Biochemist: This site on a Clostridium carbonic anhydrase mixes greasy side chains with charged and polar groups. How can a nanobody cover the former without stranding the latter?

The target sequence: MTNVEGWEIRFSSDTSILRNISSERRNELKDGQNPYAVIVSCSDSRVTPTTIFNAGLGEIFDVRLAGNVVDDEALGSIEYAVEHLNTPLVVVMGHESCGAVTATYNEVIKGEKVTGNMESFVEKITPSINKEGTVDDAIHTNIDRVVQEISEDEAIKTLIQQGKIKVVGAYYNLDGVVNFNE

The starting nanobody: QVQLQESGGGLVQAGGSLRLSCAASGRTSSTLFYGWFRQAPGKEREFVAAVLVIVNKPYYADSVKGRFTISRDNAKNTVFLQMNSLKPEDTAVYYCAGADPLGGPFRAANYDYWGKGTQVTVSS

Co-folded model of the target and the binder:
């Protein structure tokens, strides 16, 4: 029980099973929620923050869009959590082999244009594409740019300056490993 | 790795106070939570208190709110648990723990590093 000598990420070692999701927990939450973090992540079906972080009900506040970008509604959701719920941590989590970043890379580098409303996330990700870089380079740059965008929101910026919240980046490797950019 | 060493346990009368310390050493820069858990004989290890390091936000079990205070000395990399108004039911081995991932502060399974524990005995 006291053996904690290794770097083991609980999800990657298949030990992340017991989440607080019981009917008792659901009753506790009827009067409100108090999540310790907002997770801004991709909608990719392989990337589910509650599973990856072994989080029970009420513990994290999810904001998920393809490519872990933020629109007005995503920013409003983050503002709600940090201002109304007093959530102290915002994590922007990009991931290995992100389809939205790949599609954007292919448009910018290969001319393979997307259509319809996918243009909205392509437009947001395009500044992260480096002609001399890889898709993975773009994934990392996109995380940093989204962290910056959230941090520059006036309400969020004020809370950061007051030391009440922090916005950080993270990269999920699909094998279960999460690396924080701090 | 992160190594944790608790101190400050002992025998105290009901109504009394103790202050537990947890010295953290090693690669502590990635640690997101430090927590205190306790285990009474024949019972499961239970959450007592935790602090989210990056913003110094404390969390407490309902059974200890108002009586226990978690704090941190960043310069010495030490976490404290000030325990006031102690009751016999607070008798347990108290463990310091640290977590890198974001599984939350409340469940022992989400903590990656553990101390060896320190005994607290509250006499009636």
């Amino acid at each position: 029980m006291t053996n904690v000598e290794g770097w083991e990420i609980r999800f990657s070692s298949d030990t992340s099973i017991l989440r607080n999701i019981s009917s008792e927990r659901r009753n506790e939450l009827k009067d409100g929620q108090n999540p310790y973090a907002v997770i801004v992540s991709c909608s990719d079906s392989r990337v589910t923050p509650t599973t990856i972080f072994n989080a029970g009900l009420g513990e994290i506040f999810d904001v998920r869009l393809a490519g872990n970008v933020v629109d007005d509604e995503a920013l409003g959701s983050i503002e709600y959590a940090v201002e109304h719920l007093n959530t102290p941590l915002v994590v922007v989590m990009g991931h290995e082999s992100c389809g939205a970043v790949t599609a954007t890379y292919n448009e910018v580098i290969k001319g393979e244009k997307v259509t319809g409303n996918m243009e909205s996330f392509v437009e947001k990700i395009t500044p992260s594409i480096n002609k001399e870089g890889t898709v993975d380079d773009a994934i990392h740059t996109n995380i940093d740019r989204v962290v910056q965008e959230i941090s520059e929101d006036e309400a969020i910026k004020t809370l950061i300056q007051q030391g009440k919240i922090k916005v950080v980046g993270a990269y999920y490797n699909l094998d279960g490993v999460v690396n924080f950019n701090e | 790795q992160v190594q944790l060493q608790e101190s400050g346990g002992g025998l105290v009368q009901a109504g009394g106070s103790l202050r537990l310390s947890c010295a953290a050493s090693g690669r502590t820069s990635s640690t997101l939570f430090y927590g205190w858990f306790r285990q009474a004989p024949g019972k499961e290890r239970e959450f007592v208190a935790a602090v989210l390091v990056i913003v110094n936000k404390p969390y407490y079990a309902d059974s200890v709110k108002g009586r226990f205070t978690i704090s941190r000395d960043n310069a010495k990399n030490t976490v404290f648990l000030q325990m006031n108004s102690l009751k016999p039911e607070d008798t347990a081995v108290y463990y310091c723990a640290g977590a890198d991932p974001l599984g939350g502060p409340f469940r022992a399974a989400n903590y990656d590093y553990w101390g060896k524990g320190t005994q607290v005995t509250v006499s009636s």

Structural biologist: We can compare mutants, bearing in mind that all structures and binding effects here come from computation, not measurement. Numbering runs sequentially along each chain, with no antibody scheme.

Biochemist: Would G103L, G104S and R107Y, in the nanobody's CDR3, disrupt binding?

Structural biologist: No, they are predicted to enhance it, and this variant becomes the baseline. The pose shifts. Leu103 trades glycine's backbone hydrogen bonds for packing on target Ile9 and Phe53. Ser104 keeps a backbone bond to target Tyr36 and adds bonds to Phe53 and Glu59. Tyr107 replaces arginine's salt bridge to target Glu59 with a hydrogen bond and packing. Fuller surface coverage may help, but no mutation can be credited individually.

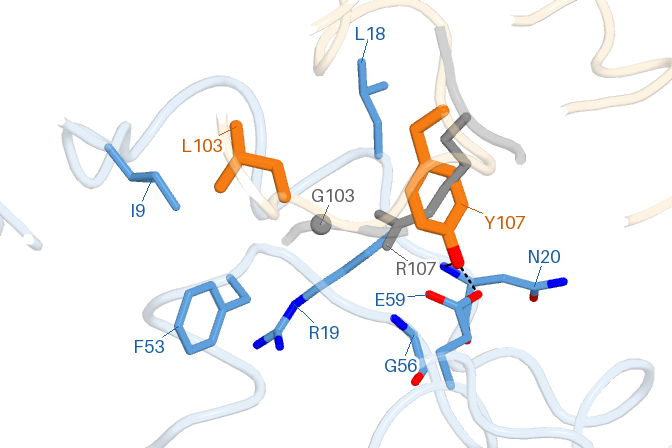
R107Y and G103L near target Ile9, Phe53 and Glu59, with old side chains gray, new ones orange and target residues blue. The close-ups each come from a single predicted structure, whose polar contacts are dashed; the text follows the consensus of the predictions, so the two can differ.

Biochemist: Do R27K in CDR1, Y59L in CDR2 and L103W cost us anything?

Structural biologist: Yes, predicted binding drops, so the baseline stays. Position 27 makes no steady contact either way. Leu59 only grazes target Tyr36, which the tyrosine packed against, and Trp103 keeps target Phe53 but loses Ile9 as the pose moves. Either loss could matter.

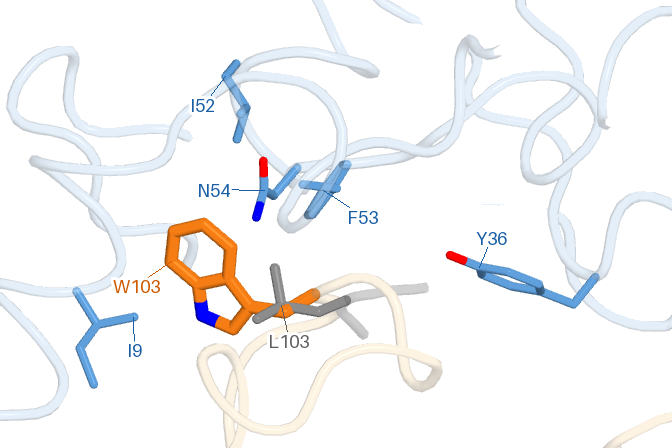
L103W beside target Ile9, Tyr36 and Phe53.

Biochemist: Could L52V and K57F, in CDR2, weaken the interaction?

Structural biologist: Unlikely; the prediction strengthens it, and both carry forward. Val52 moves from target Pro88 to Leu89. Phe57 gives up lysine's hydrogen bond to the target Asn86 backbone but packs on Asn86 and Pro88; aromatic rings often stack well on proline. The shifted pose also gives binder Tyr59 more contacts.

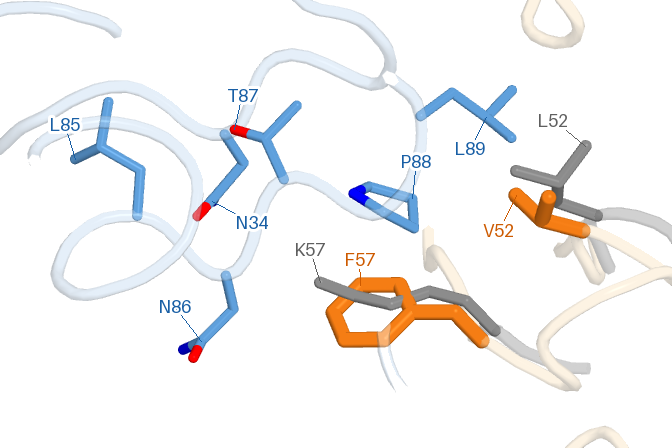
K57F and L52V near target Asn86, Pro88 and Leu89.

Biochemist: Would P105L in CDR3 disrupt binding?

Structural biologist: Yes, severely in the prediction, and it is discarded. Pro105 lay against target Tyr36; with leucine, no reliable complex emerges. Proline's ring may both fit that surface and hold the loop's shape.

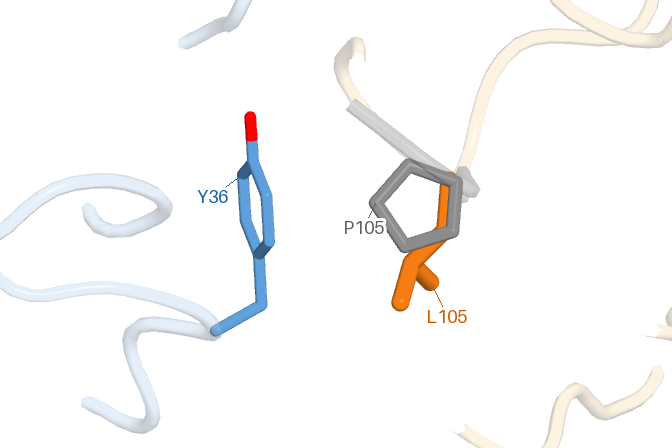
P105L beside target Tyr36, with the variant laid onto the earlier pose.

Biochemist: Is there a cost to F33Y in CDR1, together with V52E and L103F?

Structural biologist: Yes, a large predicted loss, so we keep the baseline. The original residues touched target Tyr36, Leu89 and Phe53 respectively, and now the placement is uncertain. A glutamate against leucine is a plausible culprit, though the mutations cannot be separated.

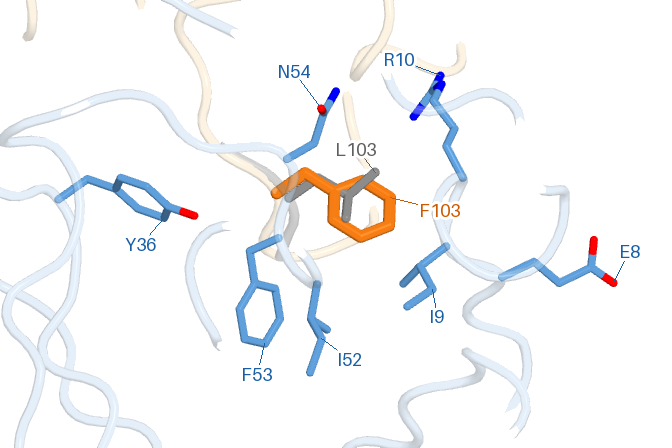
L103F near target Ile9, Tyr36 and Phe53.

Biochemist: Could I54L in CDR2 weaken the interaction?

Structural biologist: Yes, it likely weakens it greatly, and the baseline stands. Ile54 packed on target Leu89 and Lys166; leucine retains only Lys166. Moving the side-chain branch may spoil the fit in this particular loop setting.

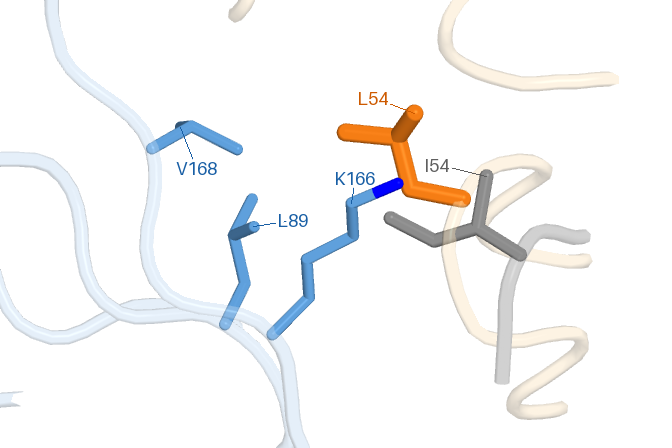
I54L near target Leu89, Lys166 and Val168.

Biochemist: Would Y59L with L103M and D112Y, the latter two in CDR3, disrupt binding?

Structural biologist: Yes, modelled binding falls sharply, so none is kept. Tyr59 packed on target Asn34, Tyr36 and Pro88 and hydrogen-bonded to the Pro35 backbone; leucine holds none of these. Met103 loses target Phe53, and position 112 stays out of steady contact. Losing both anchors may explain the displaced pose.

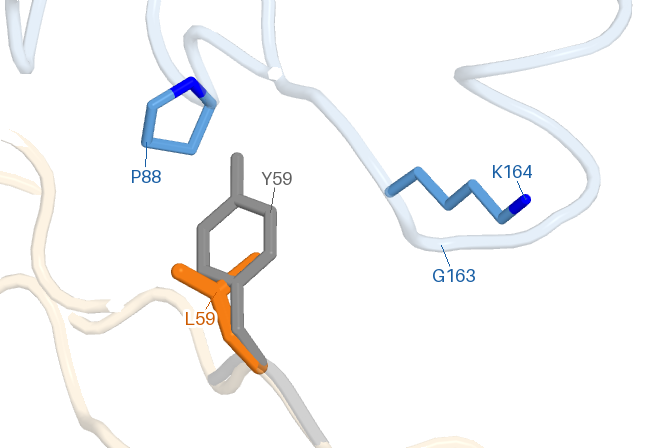
Y59L near target Pro88, Gly163 and Lys164, with the old binder laid onto the new pose.

Biochemist: Does P101N in CDR3 cost us anything?

Structural biologist: No, it gains predicted binding and becomes the baseline. Proline had no steady contact, and asparagine merely brushes target Trp7 and Phe180. Meanwhile, binder Ile54 loses target Leu89, and binder Leu102 loses its packing on target Tyr36. The contacts don't explain the gain.

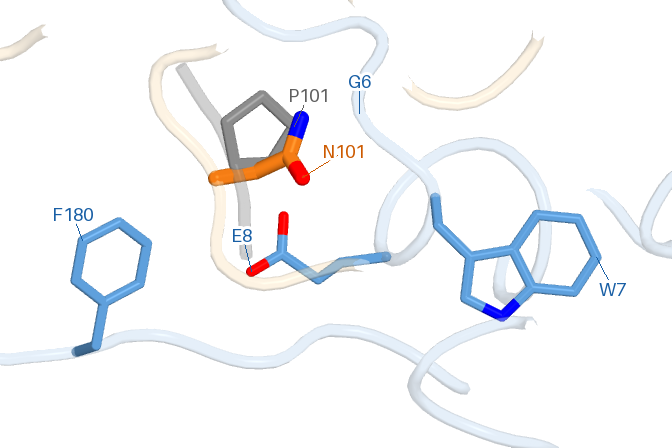
P101N near target Trp7 and Phe180.

Biochemist: Could F106V in CDR3 weaken the interaction?

Structural biologist: Yes, it is expected to weaken it drastically, so Phe106 stays. Its ring spanned target Tyr36 and Glu59, whereas the valine variant finds no convincing pose. Valine is probably too short to cover that surface.

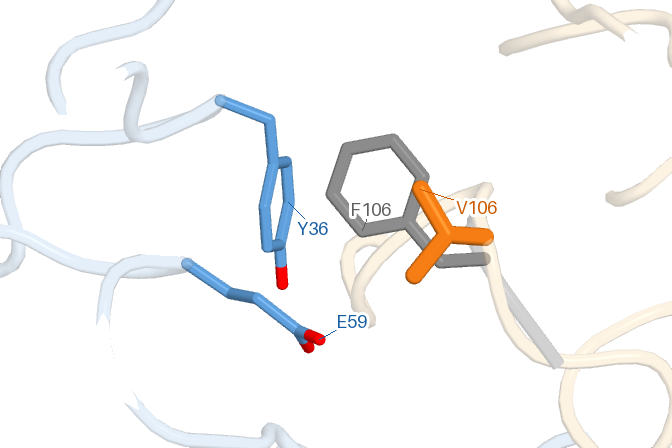
F106V near target Tyr36 and Glu59, with the variant laid onto the earlier pose.

Biochemist: Would F57I, with Y113E in CDR3, disrupt binding?

Structural biologist: Yes, the prediction is much poorer, and both are dropped. Ile57 keeps target Pro88 but loses Asn86, and the pose shifts. Position 113 makes no steady contact before or after, though an indirect effect is possible.

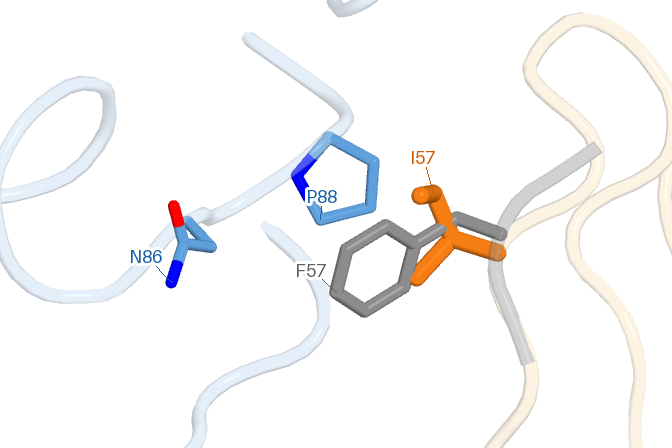
F57I beside target Asn86 and Pro88.

Biochemist: Do F57V, Y107R and A109G, the latter two in CDR3, carry a cost?

Structural biologist: Yes, computed binding declines, leaving the baseline unchanged. Val57 also loses target Asn86. Arg107 restores the salt bridge to target Glu59 but lacks tyrosine's packing on Arg19 and backbone bond to Gly56. Gly109 skims target Trp7, where alanine had no steady contact. The salt bridge apparently cannot offset the combined losses.

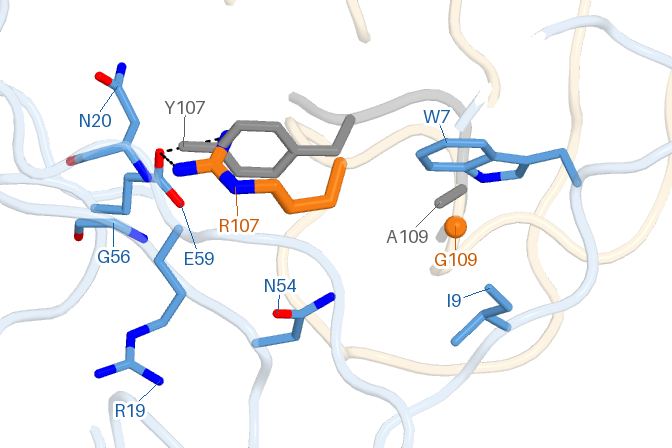
Y107R and A109G near target Trp7, Arg19, Gly56 and Glu59.

Biochemist: Could Y59I and Y113R weaken the interaction?

Structural biologist: Yes, the model has it far weaker, so neither carries forward. In a shifted pose, Ile59 retains only target Pro88, losing Asn34, Pro35 and Tyr36. Arg113, like the tyrosine, has no steady partner. Position 59 probably needs tyrosine's reach and hydrogen bonding, though it never changes alone.

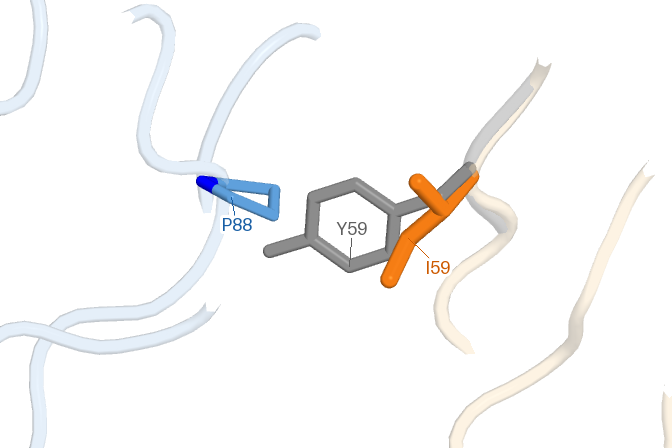
Y59I beside target Pro88, with the old binder laid onto the new pose.

Biochemist: Would V52L, V53T and I54L, all in CDR2, disrupt binding?

Structural biologist: No, predicted binding improves, giving a new baseline. Leu52 keeps target Pro88 but loses Leu89, position 53 remains without steady contact, and Leu54 packs on target Lys166 as isoleucine did. Binder Leu102 picks up target Leu89, and binder Asn101 packs on target Phe180. I54L alone fared badly earlier, so its effect seems to depend on context; here the baseline's Ile54 had already let go of target Leu89.

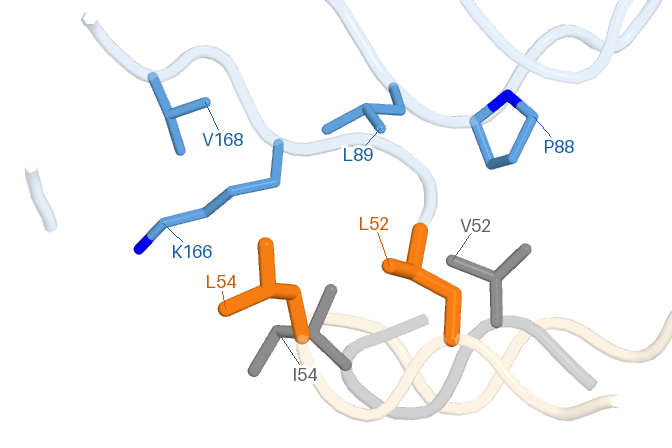
I54L and V52L near target Pro88, Leu89 and Lys166.

Biochemist: Does Y111R in CDR3 cost us anything?

Structural biologist: No real cost; predicted binding holds about level, and the baseline stays. Tyrosine only grazed target Arg10 and arginine makes no steady contact, so little seems to be at stake.

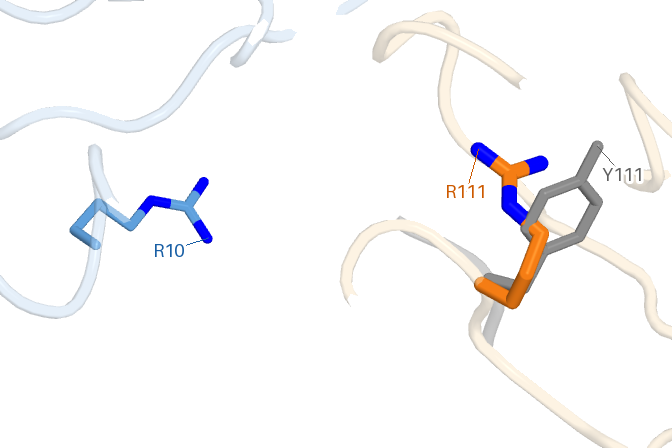
Y111R near target Arg10.

Biochemist: Could F57N, L103N and, also in CDR3, N110D weaken the interaction?

Structural biologist: Yes, they likely weaken it greatly and are not kept. Asp110 gains salt bridges to target Arg10 and Arg19 but loses asparagine's hydrogen bonds to Asn54. Asn57 still meets target Pro88, and Asn103 keeps target Phe53 while losing Arg10. Burying polar amides against those nonpolar rings may cost more than the salt bridges repay.

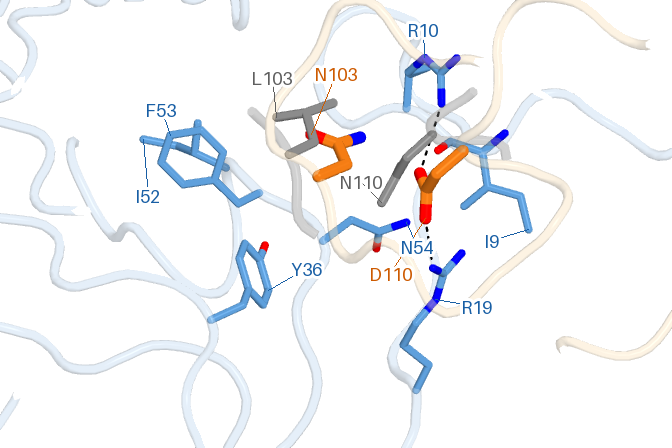
N110D and L103N near target Arg10, Arg19, Phe53 and Asn54.

Biochemist: Which design comes out best overall?

Structural biologist: The baseline reached with V52L, V53T and I54L. It has a confidently modelled interface and is predicted to bind far better than the start. It carries V53T, I54L, K57F, P101N, G103L, G104S and R107Y, with position 52 back to leucine.

Its sequence: QVQLQESGGGLVQAGGSLRLSCAASGRTSSTLFYGWFRQAPGKEREFVAAVLTLVNFPYYADSVKGRFTISRDNAKNTVFLQMNSLKPEDTAVYYCAGADNLLSPFYAANYDYWGKGTQVTVSS

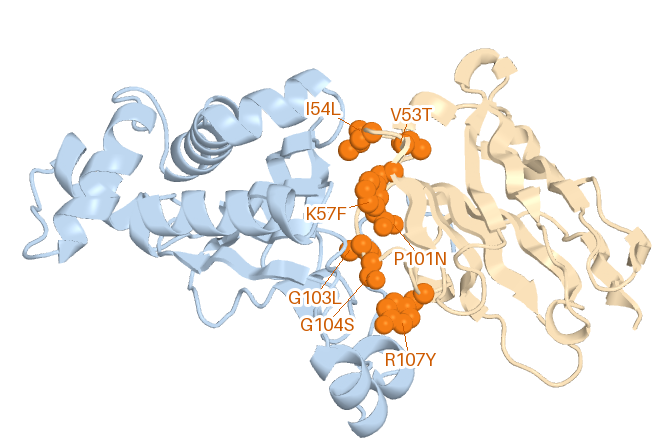
The final complex, with the target pale blue, the binder pale orange and side chains that differ from the start as orange spheres.

Biochemist: So what does this target want from a binder?

Structural biologist: The predictions favor surrounding target Tyr36 with rings: binder Phe33, Tyr59, Pro105 and Phe106, with the clearest evidence for the last two. They favor nonpolar packing from binder Leu52 and Phe57 on target Pro88, Leu102 on Leu89 and Phe180, and Leu103 on Phe53. The polar patch suits neutral hydrogen bonders: binder Ser104 and Tyr107 for target Glu59, and binder Asn110 for target Asn54.

They disfavor replacing the binder's rings at 57, 59, 105 and 106 with aliphatic side chains, putting polar groups on the greasy patches, and trading packing or hydrogen bonds for salt bridges. Much of that rests on combined mutations, and position 54 shows that even a conservative swap must be judged in its surroundings.